User: The target is a bacterial DNA N-6-adenine-methyltransferase, or possibly just one part of it, and the binder is a 94-residue minibinder.

Target sequence: WSTPQNLFDELNDEFNFTLDPCATDENAKCSKYFTIEDDGLSKDWSNDVVFMNPPYGREIKKWIKKAYEESLSGATVVCLIPA

Starting binder: QKRERIILRLFRKYRKEFKESGFLLIIQPYDPNNPDYVYLPEGLSLEELEKALKKVKNETLKEVLSLVLEYGLKVKIENVDGEYFLVVPYRKKQ

Computed backbone of the complex, before any changes:
């Protein structure tokens, strides 16, 4: 499941997202993005406005935890979680 | 498209909280009729959340509720046109 482009565009007009921390080269929504090879969980997001649609599965807790911790450090984070 | 419009309405509803807090989590869909979910009453207390966590079978929802409990975050249940969403609009100050 990926975020529809129209939804992203509407939100981006307001928030000017700078980072997609869990993307692929094919689905990245921001010019700055991390792929699985980059390991976005290990990166510093504190200066970014983050749009996060994390991978489905058992790792989702790690991504939400990272997003919350980075928001305490200065990041602005939007998380959309499919259930 | 209906889901997209509901998400935009939720962002607009929580825009002020999001801009003040820097964190907004929207979880979709929550379906009380799905056997993998459990009914979550509006305005969850921490006690109600602990009970719900024991009953939830959806792994994504279980993981999210576990974090909400661990960090003491507020959770709101939104019913928009018969679709249920969990919204966590606050991240600061535990």

What is the site like?

Reply: It is a largely hydrophobic strand, around target T76 to I81, flanked by helices. One side presents target L7, E10, L11, E14 and F15, and the other I60, K61, I64, K65 and Y68. The binder pairs its first strand with the target's strand and rests its first and third helices against these two sides, respectively. All structures and outcomes here come from a prediction model, not from measurement, and real binding may differ.

User: What does Q28M, in the binder's first strand, do?

Reply: It is predicted to strengthen binding greatly, and the result becomes the working design. Glutamine makes backbone hydrogen bonds with target I81 and A83, whereas methionine lays its nonpolar side chain against I81. The backbone bond to target V77 also passes from binder G22 to F23. This suggests that the strand slips by one residue, so the benefit may extend beyond the methionine itself.

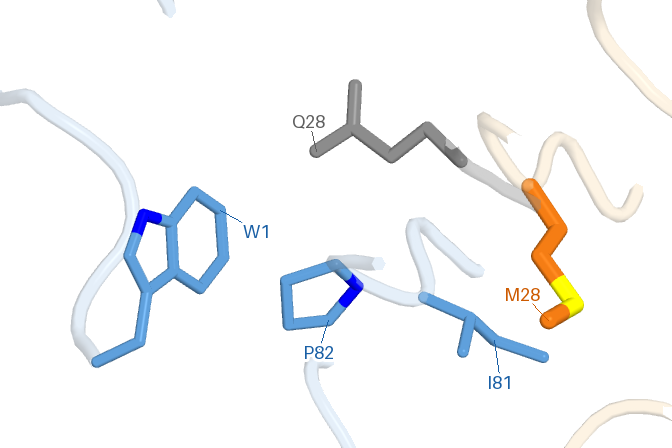
Q28M beside target I81 and P82, with the old side chain gray, the new one orange and target residues blue. These views use one predicted model apiece and draw its polar contacts as dashes; the discussion ignores those that don't recur across predictions.

User: And L24Y, in the same strand?

Reply: Predicted affinity falls sharply, so leucine stays. It nestles against target A67, Y68 and V77, while tyrosine gives up that packing and forms backbone bonds with V77 and C79. The ring may be too bulky here, pushing the strand back toward its starting alignment.

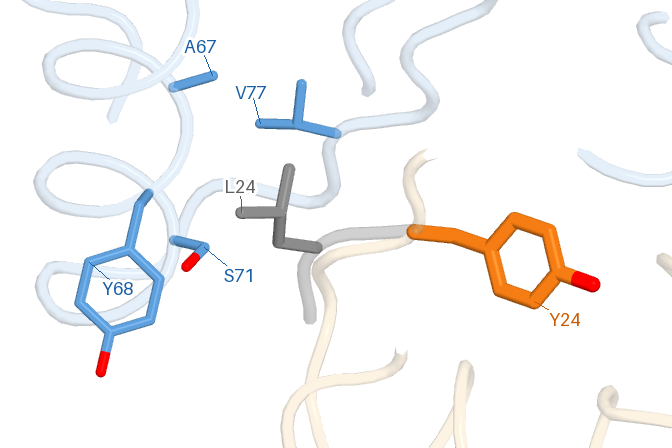
L24Y near target A67, Y68, S71 and V77.

User: What about L8H, in the first helix?

Reply: This is expected to be a weaker binder and is dropped. Leucine touches target L7, E10 and L11; histidine keeps only E10, adding a hydrogen bond to it. A polar ring probably sits poorly beside the two target leucines.

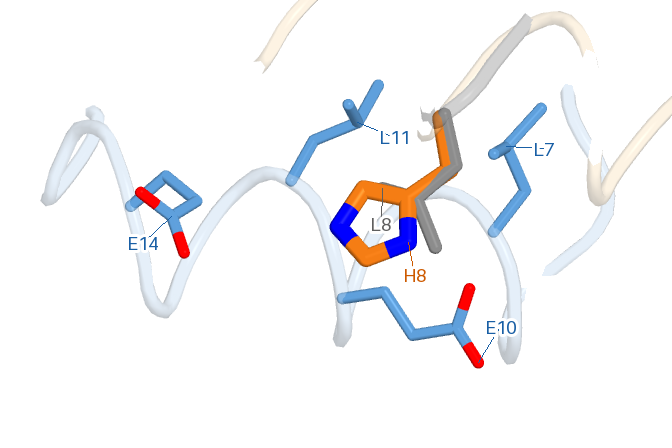
L8H with target L7, E10, L11 and E14.

User: How does S21N, in the loop before the first strand, fare with L67R in the third helix?

Reply: Predicted affinity rises, and both join the working design. Serine only grazes target G74 and T76, while asparagine settles against T76. Arginine preserves leucine's contacts with target K61 and I64, reaches K65 and hydrogen-bonds to the K61 backbone. Its long stem and polar tip suit that double role, but either substitution could account for the gain.

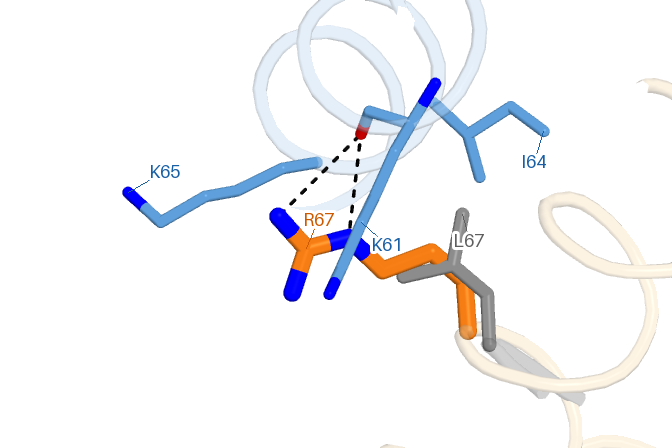
L67R alongside target K61, I64 and K65.

User: Suppose F11V in the first helix comes with L24V and, in the third strand, Y90W?

Reply: Predicted affinity hardly moves, and none is kept. Binder V11 retains target L11 and F15 but loses V78 and L80. Binder V24 keeps target V77 without Y68, and W90 keeps target Y68 without L72. New contacts elsewhere, including binder I27 against target L80, may compensate.

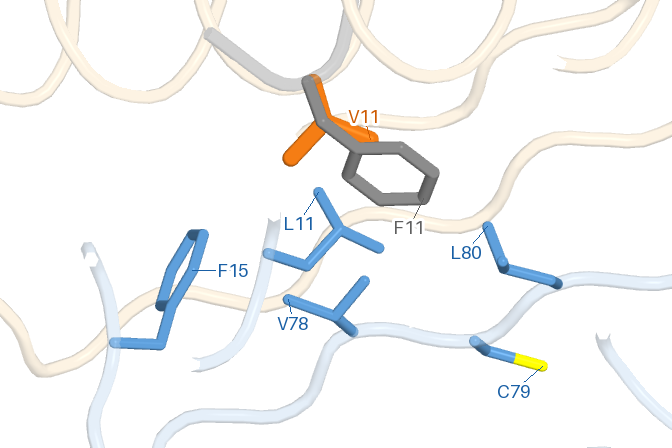
F11V among target L11, F15, V78 and L80.

User: What happens with F23L and I26S in the first strand, plus Y90E?

Reply: They are predicted to weaken binding severely and are discarded. In the working design, F23 lies against target F15 and T76, I26 against I64, C79 and I81, and Y90 against Y68 and L72. The variant cannot be placed reliably, so its contacts are unknown. Putting serine and glutamate on hydrophobic patches is a plausible cause.

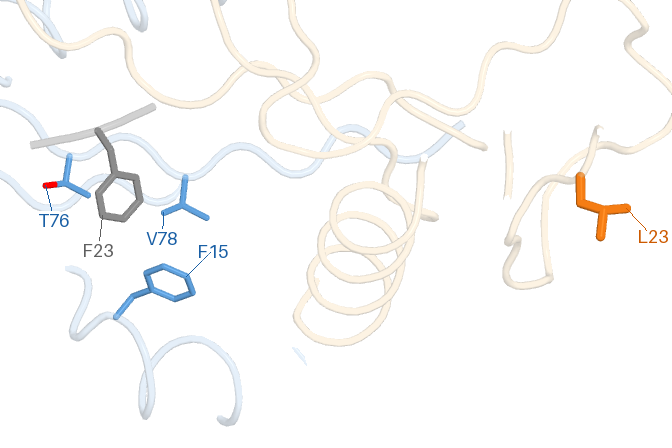
F23L, overlaid on the earlier design's pose, near target F15, T76 and V78.

User: And F23Y and I27F in the first strand, with T60M in the third helix?

Reply: Predicted affinity falls, so the working design stands. Binder Y23 adds a backbone bond to target A75 but leaves F15, while F27 retains the backbone bonds to target C79 and I81. Methionine spreads over target Y56, G57 and I60 but lacks threonine's hydrogen bond to the G57 backbone. Binder N21 and G22 also lose their hold on target T76. No single substitution can be blamed.

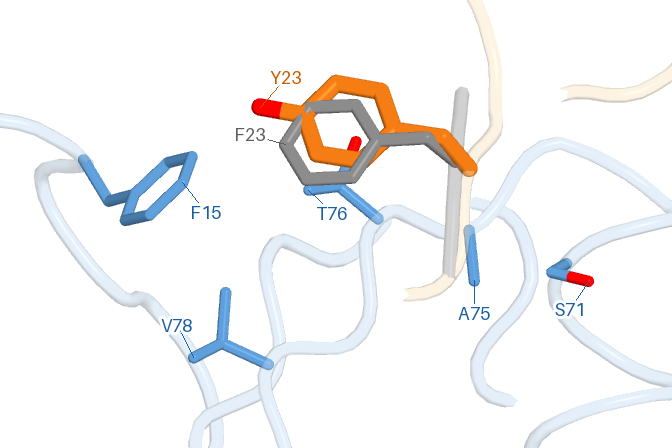
F23Y near target F15, A75 and T76.

User: What about E59R, V64I and Y71H, all in the third helix?

Reply: The result is expected to be a weaker binder and is set aside. Arginine replaces a salt bridge to target R58 with a meeting of like charges. Isoleucine keeps target I60 but trades target I64 for I81, and histidine keeps target Y68 while losing K65. Any of these could contribute.

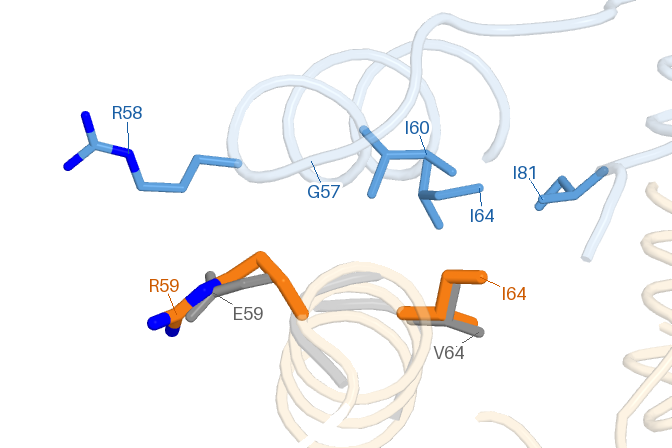
V64I and E59R with target R58, I60, I64 and I81.

User: How do L8A and I27V do together?

Reply: Predicted affinity is about the same, and neither is adopted. Alanine loses target L7 and L11, touching only E10, while valine keeps the strand pairing and adds target L80. Leucine thus seems dispensable here, suggesting that the trouble with L8H lies partly in accommodating histidine.

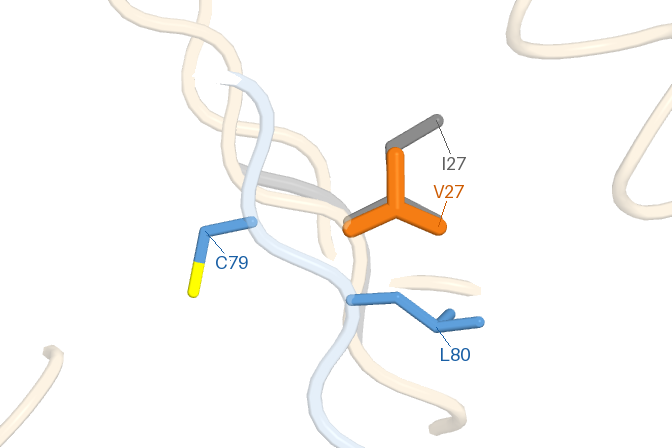
I27V beside target C79 and L80.

User: And L8A with F11Y and R67M?

Reply: This trial is predicted to weaken binding and is not carried forward. Alanine again touches only target E10. Tyrosine keeps phenylalanine's packing and adds hydrogen bonds to the backbone of target C79 and L80. Methionine packs as arginine does but loses the bond to target K61. The new bonds may not repay the cost of burying a hydroxyl, though the effects cannot be separated.

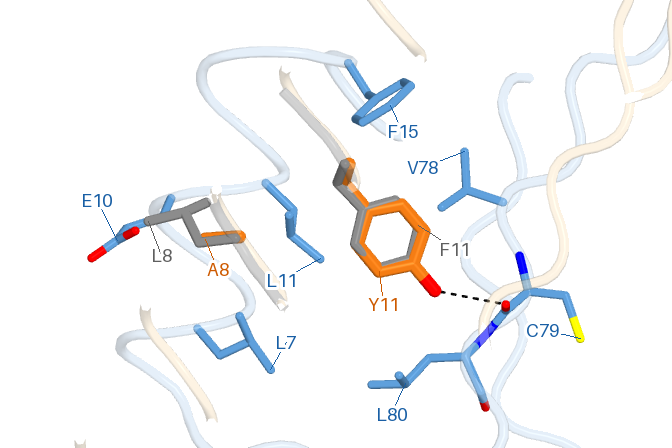
F11Y and L8A with target E10, L11, F15, C79 and L80.

User: What does I27V do alone?

Reply: It leaves predicted affinity essentially level, so isoleucine stays. Both residues make backbone bonds with target C79 and I81, and both are branched side chains suited to strands, which probably explains the tolerance.

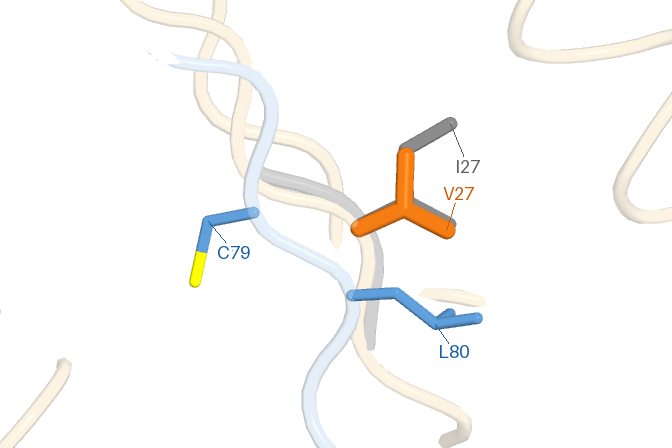
I27V next to target C79 and L80.

User: How about R15W, in the first helix, with Y90F?

Reply: Predicted affinity drops, and both are left out. Tryptophan covers target F15 and T76 but forfeits arginine's hydrogen bond to the target E14 backbone. Binder N21 and G22 lose target T76, perhaps crowded out by the large ring. Phenylalanine keeps tyrosine's contacts with target Y68 and L72, although that does not show it is harmless.

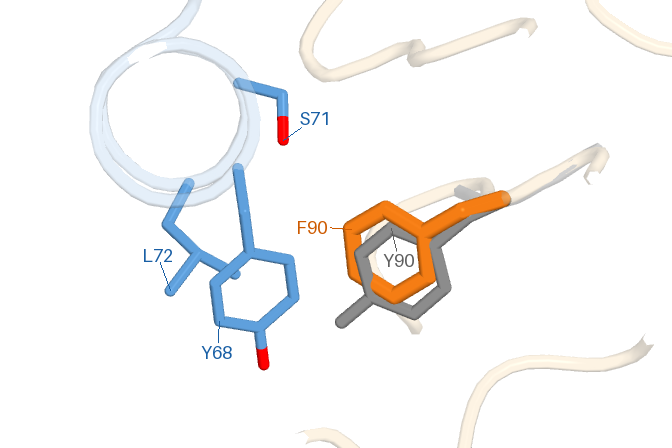
Y90F near target Y68, S71 and L72.

User: What follows from F23Y, M28E and V64A?

Reply: A far weaker binder is expected, so none is retained. The pose shifts, and binder Y23 moves from target F15 and T76 to A67, Y68 and S71. Glutamate makes a backbone bond with target I81 in place of methionine's packing, while alanine loses target I60 and scarcely reaches I64. The strand contacts resemble the starting ones, suggesting that lost hydrophobic bulk lets it slip back.

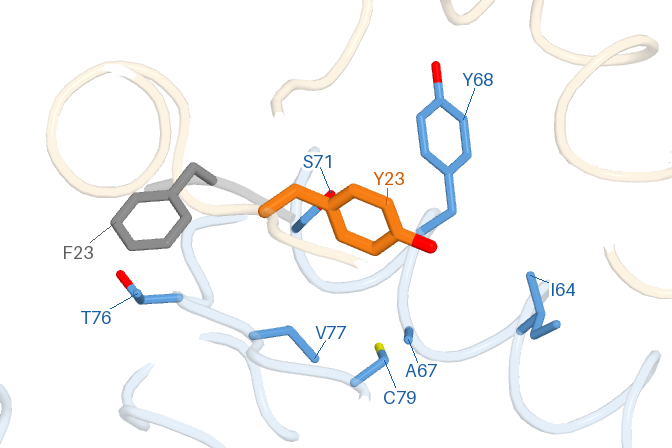
F23Y with target A67, Y68, S71 and T76.

User: And F11A, F23Y and E59D?

Reply: Together they are predicted to strengthen binding, and all enter the working design. Alanine keeps only target F15, giving up L11, V78 and L80. Tyrosine holds target F15 and T76 and extends the backbone pairing from V77 to A75. Aspartate preserves the salt bridge with target R58 and also touches G57. Binder R15 gains a salt bridge to target E14, perhaps because alanine lets the helix settle differently. Credit belongs to the combination, especially as F23Y also appears in variants that fare worse.

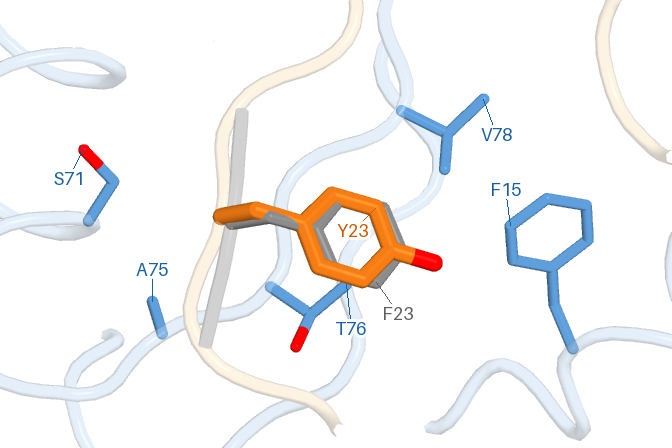
F23Y beside target F15, A75, T76 and V78.

User: What does I26L do in the first strand?

Reply: Predicted affinity barely changes, and isoleucine remains. Both side chains rest on target C79 and I81, and leucine also reaches target I64. Either hydrophobic shape seems adequate.

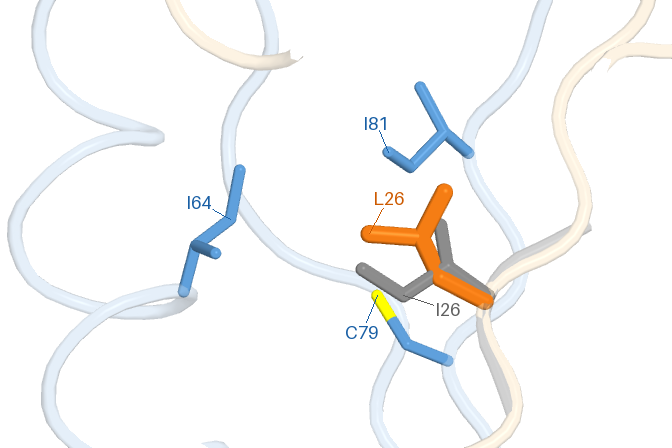
I26L among target I64, C79 and I81.

User: And R67N, in the third helix?

Reply: Binding is predicted to be about as strong, so arginine stays. Both touch target K61 and I64, and asparagine restores a hydrogen bond to the K61 backbone that arginine no longer makes in the working design. A positive charge appears unnecessary here.

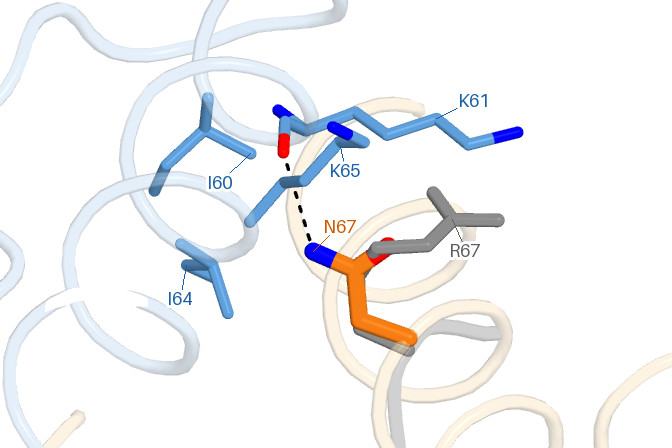
R67N near target I60, K61, I64 and K65.

User: Which design is best overall?

Reply: The working design carrying F11A, S21N, F23Y, Q28M, E59D and L67R. It is expected to be a much stronger binder than the start, and its interface is predicted with confidence.

Final binder: QKRERIILRLARKYRKEFKENGYLLIIMPYDPNNPDYVYLPEGLSLEELEKALKKVKNDTLKEVLSRVLEYGLKVKIENVDGEYFLVVPYRKKQ

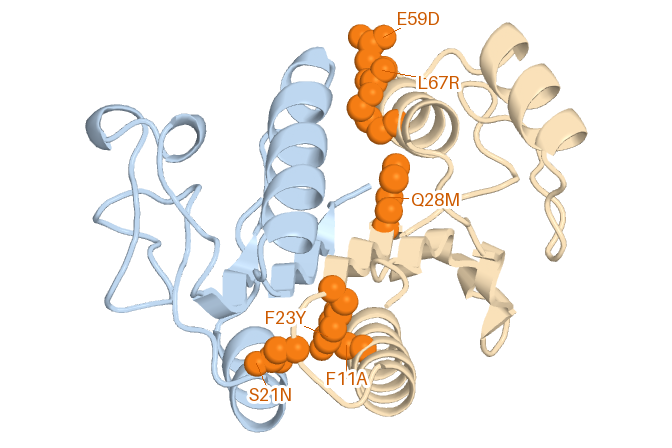
The final complex, with the target pale blue, the binder pale orange and side chains that differ from the start as orange spheres.

User: So what does this target want from a binder?

Reply: The predictions favor a paired strand with hydrophobic support. Binder positions 23, 25 and 27 make backbone bonds along target A75, V77, C79 and I81. An aromatic residue at 23 meets target F15, a modest aliphatic one at 24 meets V77, and isoleucine or leucine at 26 covers C79 and I81. Methionine at 28, against target I81, gives the clearest single gain.

Around the strand, the favored design places binder R12 and R15 by target E14, N21 at target T76, an acidic residue at 59 by target R58, and T60 at the target G57 backbone. Binder V64 meets target I64, while Y71 and Y90 rest on target Y68. Evidence for these comes from contacts and combined substitutions, so it is less certain. Binder position 11 can be small, and 67 accepts arginine or asparagine.

The predictions argue against tyrosine at binder position 24 and histidine at 8. They also disfavor combinations that put polar residues at 26, 28 or 90 in place of hydrophobic packing, face target R58 with a positive charge, or pull the binder's loop away from target T76.